# Mutating a nanobody against a bacterial GIY-YIG domain-containing protein

Target, a bacterial GIY-YIG domain-containing protein: MYFTYILYSLINNQYYIGCTNNLNDRIKRHNSGKVRSTKSYKPWKLVYKEAYNTLSEARKRESQIKSWHKRATIEKLINGLIV

Starting nanobody, numbered sequentially along its chain: QVQLVESGGGLVQPGGSLRLSCAASGSTFSVIASGWYRQAPGKQRELVAHIMNFGLTFYADSVKGRFTISRDNAKNTVYLQMNSLKPEDTAVYYCNERRDDKDDSDYELGPLYSSWGQGTQVTVSS

The two are predicted to dock like this:
């Protein structure tokens, strides 16, 4: 089982989009400072996830969400207003 | 150029309740998030409660189950309901708002503007 997920920084209100096969472990890595792109703005909170059978599907969704480049669109997804 | 005004602080006995209010004025920009922070003498300012513009909330472990943050968008006001107050909750409480001056900010950018209130004293003592 693979996840596409969104984290939210309590420090600067930034979003991070990623994918993983072990969501709990990956969030711990973000919050322990082991991920370069996110260590400066920990703590991070999980605010959205989607499950997929394959890594390829999760990666494709991750890229799609990143391509939106808009806070408002990300927030609509989190709040269940778009797919 | 947001002005934040806190109210509702005061002296209260242990086990009592207070409701803090934070009224915002002077801004036409979208609110990203609001929060309550507190600072006791000789300590660093700490996050107490945080609310995102669509209602998702987060709390410090020390206040979970006792404090509730909420926002009334029509009044541009954020509240902190504080129940079961303890002497350890004694601090100056500050509200904070994060605002974006554009509709379509990149999702990885932090808010461009942060505003703080002047603070309201909460004292929990006999």
């Amino acid at each position: 089982m693979y996840f596409t997920y969104i984290l939210y920084s309590l420090i600067n209100n930034q979003y991070y989009i990623g994918c993983t096969n072990n969501l709990n472990d990956r969030i711990k890595r973000h919050n322990s400072g082991k991920v370069r792109s996110t260590k400066s703005y920990k703590p991070w909170k999980l605010v959205y996830k989607e499950a997929y059978n394959t890594l390829s599907e999760a990666r494709k969704r991750e890229s799609q969400i990143k391509s939106w480049h808009k806070r408002a669109t990300i927030e609509k997804l989190i709040n269940g207003l778009i797919v | 150029q947001v002005q934040l005004v806190e109210s509702g602080g005061g002296l209260v006995q242990p086990g009592g309740s207070l409701r803090l209010s934070c009224a915002a004025s002077g801004s036409t920009f979208s609110v990203i998030a609001s929060g309550w922070y507190r600072q006791a003498p000789g300590k660093q300012r700490e996050l107490v409660a945080h609310i995102m513009n669509f209602g998702l909330t987060f709390y410090a472990d020390s206040v979970k189950g006792r404090f509730t943050i909420s926002r009334d968008n029509a009044k541009n006001t954020v509240y902190l309901q504080m129940n079961s107050l303890k002497p350890e909750d004694t601090a100056v409480y500050y509200c904070n708002e994060r605002r974006d001056d554009k509709d379509d900010s990149d999702y990885e950018l932090g808010p461009l503007y942060s505003s703080w209130g002047q603070g309201t004293q909460v004292t929990v003592s006999s």

Nothing here has been measured, and all structures and binding outcomes come from a model.

## Step 1: I32Q+A33T

Is I32Q+A33T likely to harm binding?

Prediction: Yes, it is likely harmful. In the binder's CDR1, Ile32 rests against target Arg71, while Ala33 grazes target Tyr8 and Asn13. The mutant cannot be placed reliably on the target. Losing a hydrophobic contact or crowding a small site could be responsible, and the starting sequence remains the working design.

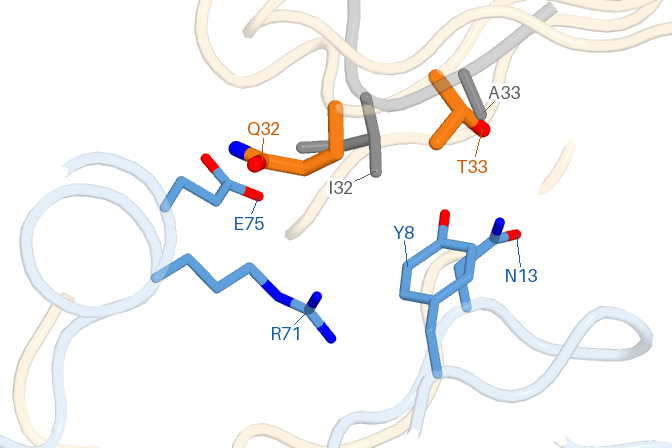
I32Q+A33T near target Tyr8, Asn13, Arg71 and Glu75, with old side chains gray, new ones orange and target residues blue. These views use one predicted model apiece and draw its polar contacts as dashes; the text counts only contacts that most of the models share.

## Step 2: F58N+D104Q+G110W

What is the verdict on F58N+D104Q+G110W: a help, a hindrance or neither?

Prediction: A hindrance. The binder's Phe58, in CDR2, lies against target Tyr8, Leu10, Lys45 and Val47. In CDR3, Asp104 forms a salt bridge with target Lys70, and Gly110 has no stable contact. Removing the ring and the charge while enlarging the glycine leaves no dependable binding position. Any of these could be the cause, and none is kept.

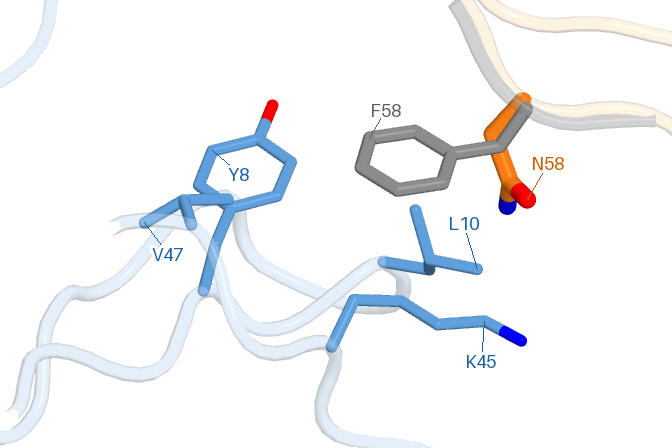
F58N laid onto the earlier design's pose, with target Tyr8, Leu10, Lys45 and Val47.

## Step 3: F58E+S105E

How does F58E+S105E rate: helps, hurts or neutral?

Prediction: It hurts. The binder's Phe58 contact gives way to a charged side chain, as does Ser105 in CDR3, whose backbone hydrogen-bonds to that of target Arg71. The modelled complex becomes uncertain. Glutamate probably suits the largely nonpolar patch under position 58 poorly, though the mutations are not separated. Both are dropped.

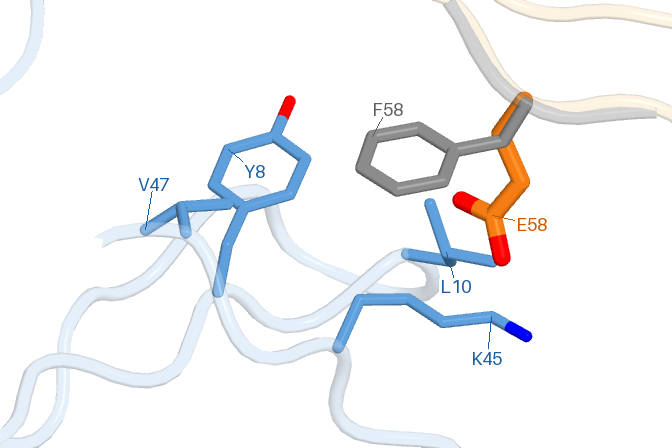
F58E laid onto the earlier design's pose, with target Tyr8, Leu10, Lys45 and Val47.

## Step 4: D100A

Relative to the working design, would D100A raise or lower binding?

Prediction: Raise it, most likely by a large margin. Binder position 100, in CDR3, has no lasting target contact as either aspartate or alanine, so contacts do not explain the gain. Removing the charge may favor a loop shape that suits the target. D100A joins the working design.

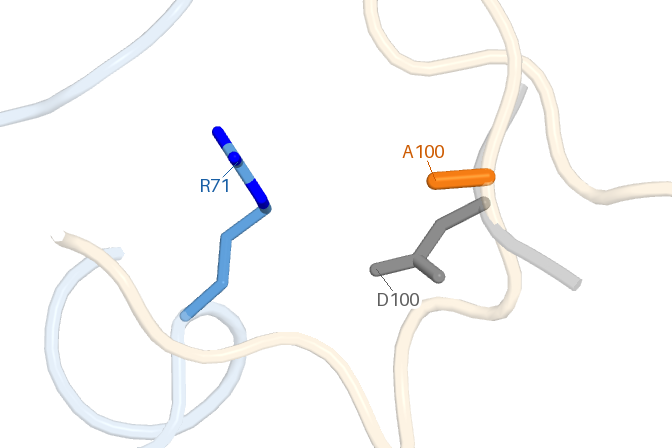
D100A with target Arg71.

## Step 5: M52L

In short, what is the expected effect of M52L?

Prediction: It is expected to diminish binding sharply. The binder's Met52, in CDR2, nestles against target Tyr8 and Tyr15, and with leucine the model finds no convincing arrangement. In this sequence context, the shorter, branched side chain may fit those rings less well than flexible methionine. The working design is unchanged.

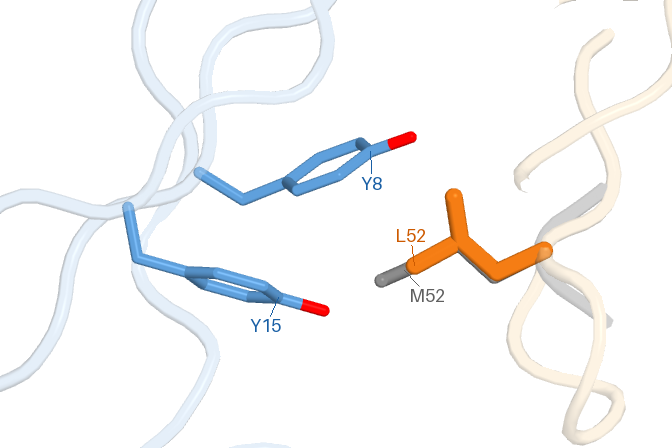
M52L laid onto the earlier design's pose, with target Tyr8 and Tyr15.

## Step 6: R98A+S105T

With R98A+S105T, is binding tightened or loosened?

Prediction: Seemingly neither. The binder's Arg98, in CDR3, hydrogen-bonds to target Asn13 and the backbone of target Ile11, whereas alanine only brushes Asn13. Binder Thr105 preserves serine's backbone bond to target Arg71. The arginine's bonds thus look dispensable, unless threonine offsets their loss. The pair is not adopted.

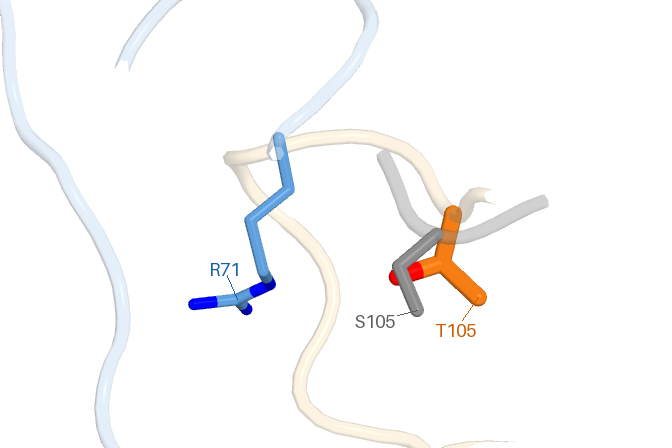
S105T with target Arg71.

## Step 7: Y107M

Is Y107M likely to be detrimental to binding?

Prediction: Yes, it likely is. The binder's Tyr107, in CDR3, touches target Tyr15, Ile17, Lys66, His69 and Ile74, and pairs its backbone with those of Tyr15 and His69. Methionine reaches target Lys70 and Arg71 but loses Ile17, Lys66 and that pairing. Binder Ser105 and Leu109 also lose their backbone hydrogen bonds to Arg71. The broad, rigid ring appears to hold the loop in register, so tyrosine stays.

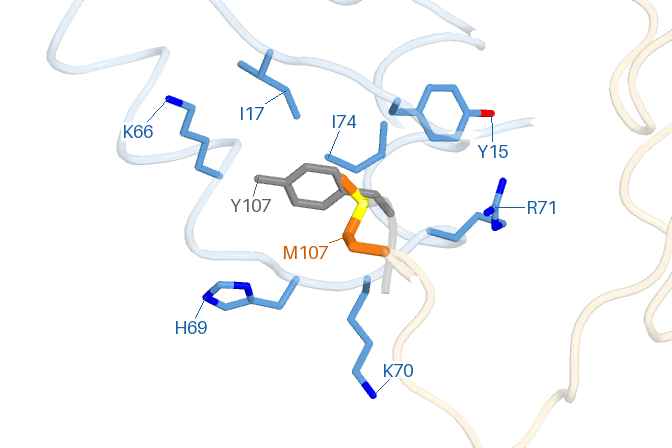
Y107M with target Tyr15, Ile17, Lys66, His69, Lys70, Arg71 and Ile74.

## Step 8: F58Y

Is F58Y a help, a hindrance or neither?

Prediction: A major hindrance. The binder's Phe58 sits against target Tyr8, Leu10 and Lys45, and adding just a hydroxyl leaves no trustworthy pose. The site may lack room or a hydrogen-bond partner for it. A preference for a nonpolar ring would also fit the asparagine and glutamate variants. Phenylalanine stays.

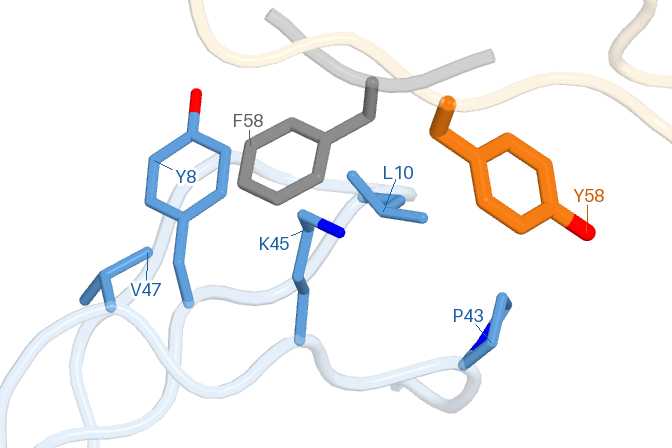
F58Y with target Tyr8, Leu10, Pro43, Lys45 and Val47.

## Step 9: M52L+E108R

Does M52L+E108R help, hurt or come out neutral?

Prediction: It helps. Binder Leu52 keeps methionine's contact with target Tyr8 but not Tyr15. In CDR3, Arg108 makes the same backbone hydrogen bond to target Gln14 that glutamate does. Since M52L alone fares badly, the charge reversal apparently makes the difference in this background, although no new contact shows how. Both mutations are carried forward.

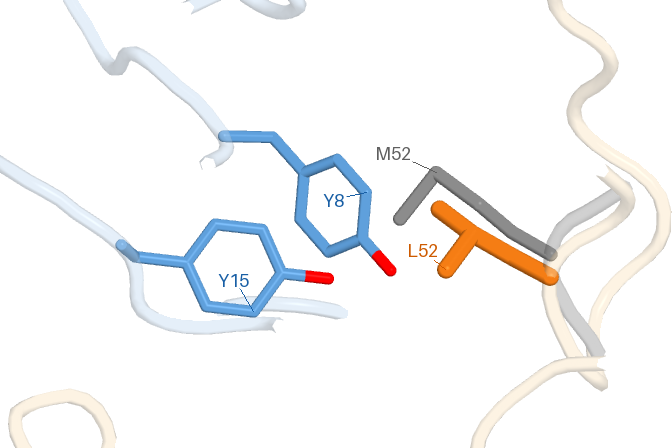
M52L with target Tyr8 and Tyr15.

## Step 10: L52M+F54G+R98Q

Would L52M+F54G+R98Q be expected to raise or lower binding?

Prediction: Lower it, most likely by a lot. Beforehand, binder Leu52 touches target Tyr8, Phe54 in CDR2 leans on helical target residues Glu75, Ile78 and Asn79, and Arg98 bonds to target Ile11 and Asn13. Afterwards the binder has no clear placement. Earlier variants tolerate Met52 and Ala98, making the lost ring the leading suspect, though it is not isolated. All three mutations are discarded.

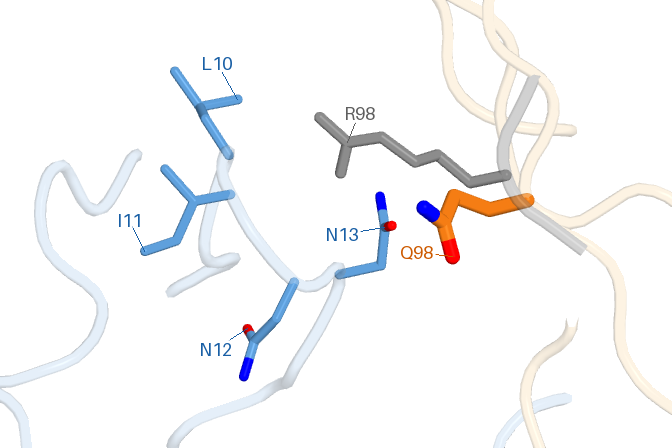
R98Q with target Leu10, Ile11, Asn12 and Asn13.

## Step 11: S30R+S105T+L109A

Briefly, what should S30R+S105T+L109A do to binding?

Prediction: It is expected to enhance binding. Binder position 30, in CDR1, makes no regular contact before or after. In CDR3, Thr105 and Ala109 retain the backbone hydrogen bonds to target Arg71, while an additional bond from Ser105 disappears. Contacts do not account for the improvement, and no single mutation can be credited. All three enter the working design.

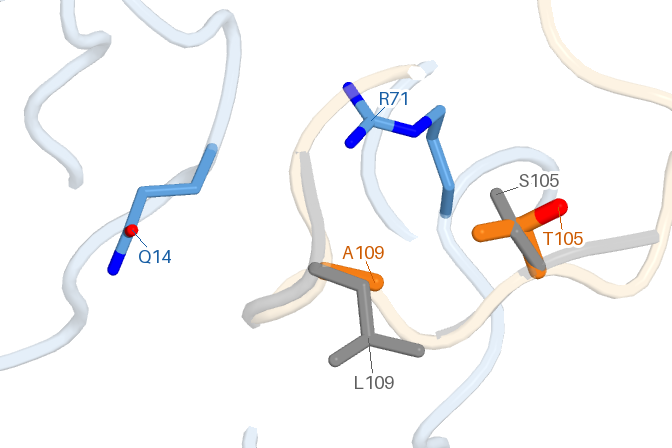
S105T+L109A with target Gln14 and Arg71.

## Step 12: I32V+A109N+S114I

Does I32V+A109N+S114I tighten or loosen binding?

Prediction: It loosens it, by the look of it. Binder Ile32 lies against target Asn13 and Arg71, but the shorter valine only skims Asn13. Binder Asn109 loses alanine's backbone bond to Arg71, and position 114 in CDR3 has no steady contact either way. Binder Leu112 meets Asn13 as Pro111 leaves target Asn12, suggesting that the loop shifts. The set is rejected.

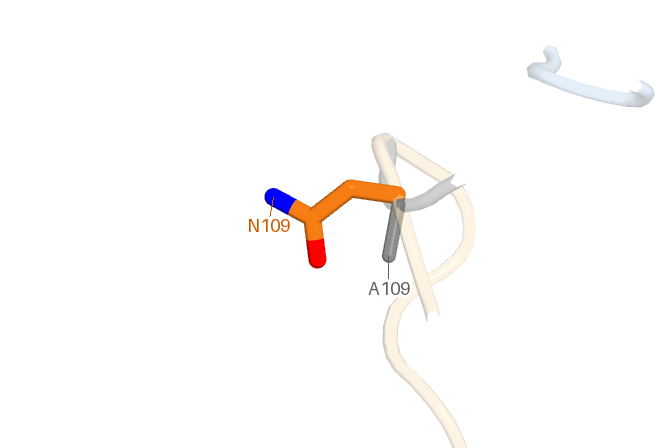
A109N, with no target residue close enough to be drawn.

## Step 13: I32V+L112I

Is I32V+L112I likely to harm binding?

Prediction: Yes, harm is likely. Binder Val32 has only glancing contact with target Asn13 and Arg71. In CDR3, Ile112 settles against Asn13, where leucine has no consistent contact. Meanwhile binder Ala109 loses its bond to Arg71 and Pro111 its contact with target Asn12, losses that may outweigh the addition. Neither mutation is kept.

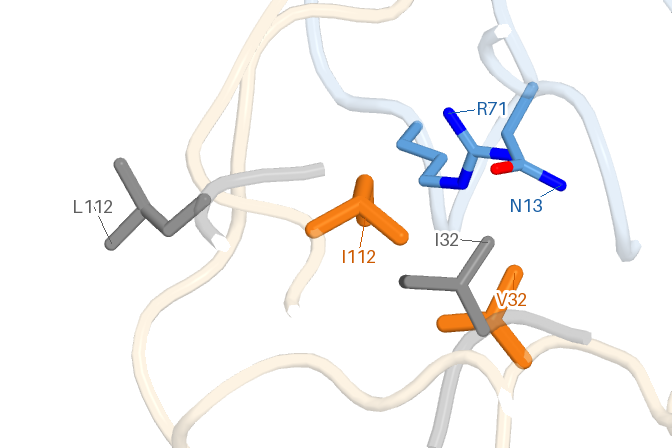
I32V+L112I with target Asn13 and Arg71.

## Step 14: T57A+L112I

What is the verdict on T57A+L112I: help, hindrance or neither?

Prediction: A hindrance. Binder position 57, in CDR2, makes no sustained contact as threonine or alanine. Binder Ile112 lightly meets target Asn12, Asn13 and Arg71, and again Ala109 loses Arg71 and Pro111 loses Asn12. The repetition points toward the shared L112I. The working design stands.

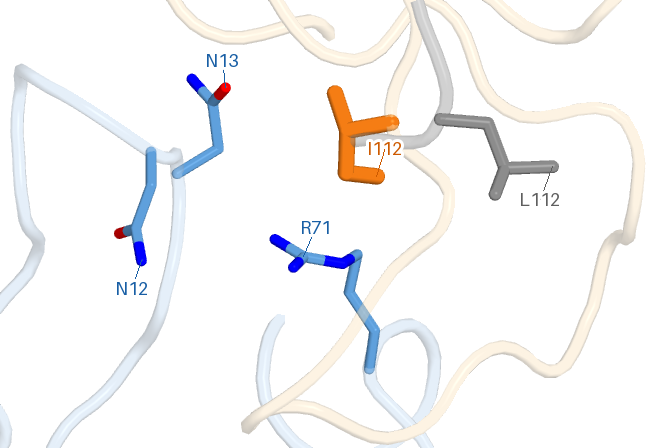
L112I with target Asn12, Asn13 and Arg71.

## Step 15: I32V+A109N

How does I32V+A109N rate: helpful, hurtful or neutral?

Prediction: It hurts. Binder Val32 loosens isoleucine's hold on target Asn13 and Arg71, and Asn109 trades the backbone bond to Arg71 for faint contact with it and target Gln14. Binder Leu112 again gains Asn13 while Pro111 loses target Asn12. The setback in step 12 therefore does not require S114I, but the remaining two mutations cannot be told apart. Both are dropped.

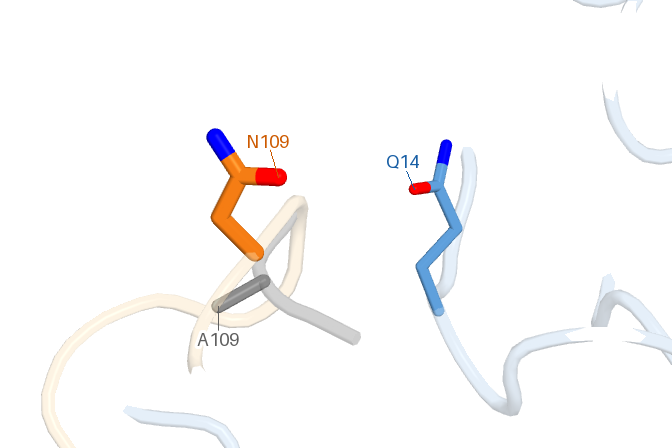
A109N with target Gln14.

## Step 16: L112I

Would L112I alone raise or lower binding relative to the working design?

Prediction: Lower it, most likely. Binder Ile112 gains contact with target Asn13, while Ala109's bond to target Arg71 and Pro111's contact with target Asn12 vanish. This mutation alone thus reproduces the losses of steps 13 and 14. Isoleucine branches next to the backbone, which may pull the loop out of position. Leucine stays.

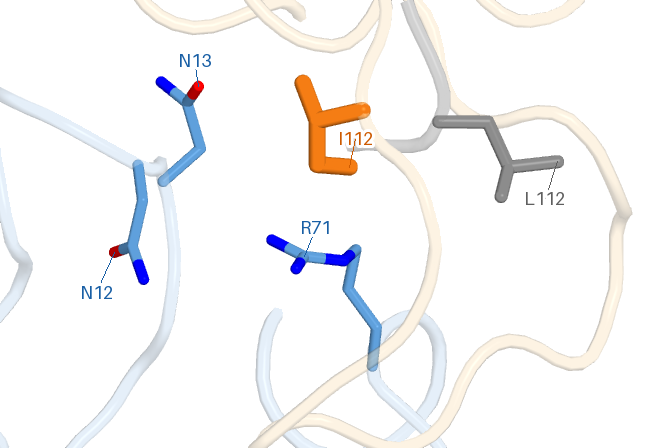
L112I with target Asn12, Asn13 and Arg71.

## Step 17: K102S

What is the expected effect of K102S?

Prediction: It is expected to have essentially no effect. Neither lysine nor serine at binder position 102, in CDR3, engages the target steadily. Nearby, binder Asp104 exchanges simple contact with target Lys70 for a salt bridge, without a clear benefit. The mutation is not adopted.

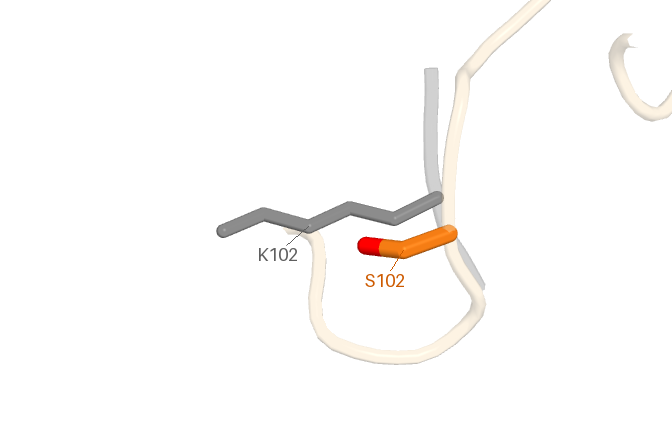
K102S, with no target residue close enough to be drawn.

## The final design

The best design comes from step 11 and carries S30R+M52L+D100A+S105T+E108R+L109A. It is predicted to bind far better than the start, with a confidently modelled interface.

Final sequence: QVQLVESGGGLVQPGGSLRLSCAASGSTFRVIASGWYRQAPGKQRELVAHILNFGLTFYADSVKGRFTISRDNAKNTVYLQMNSLKPEDTAVYYCNERRADKDDTDYRAGPLYSSWGQGTQVTVSS

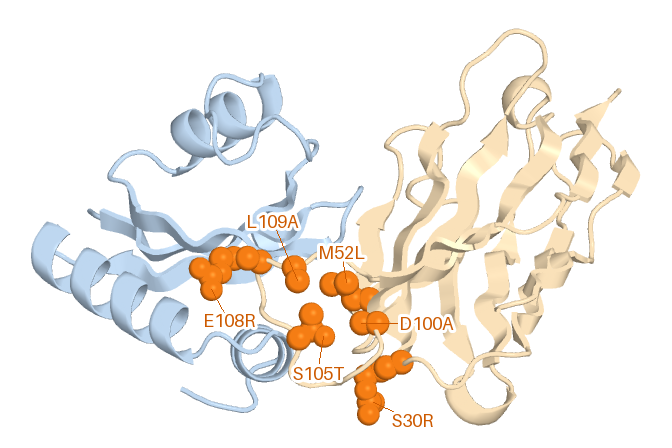
The whole final complex, with the target pale blue, the binder pale orange and side chains that differ from the start as orange spheres.

## What does this target want from a binder?

The predictions favor nonpolar side chains over target Tyr8, Leu10 and Val47. Binder Phe58 is central here, supported by Leu47, His50, Leu52 and Leu56, with His50 also hydrogen-bonding to Tyr8. Leucine at 52 is favored only alongside Arg108. Binder Phe54 against the target's Glu75 to Asn79 stretch and Ile32 against target Asn13 and Arg71 look worth retaining, though neither is changed alone.

In CDR3, the predictions favor a ring at Tyr107 and a loop that preserves backbone bonds to target Tyr15, His69 and Arg71. Small residues, Thr105 and Ala109, suffice for the Arg71 bonds, and alanine is preferred to aspartate at binder position 100. The side-chain bonds of binder Arg98 and Asp104 appear less decisive.

The changes to avoid, by these predictions, are polar groups at binder position 58, methionine at 107, isoleucine at 112, and valine at 32 combined with asparagine at 109. A new contact does not seem to pay when it costs the loop its existing backbone bonds.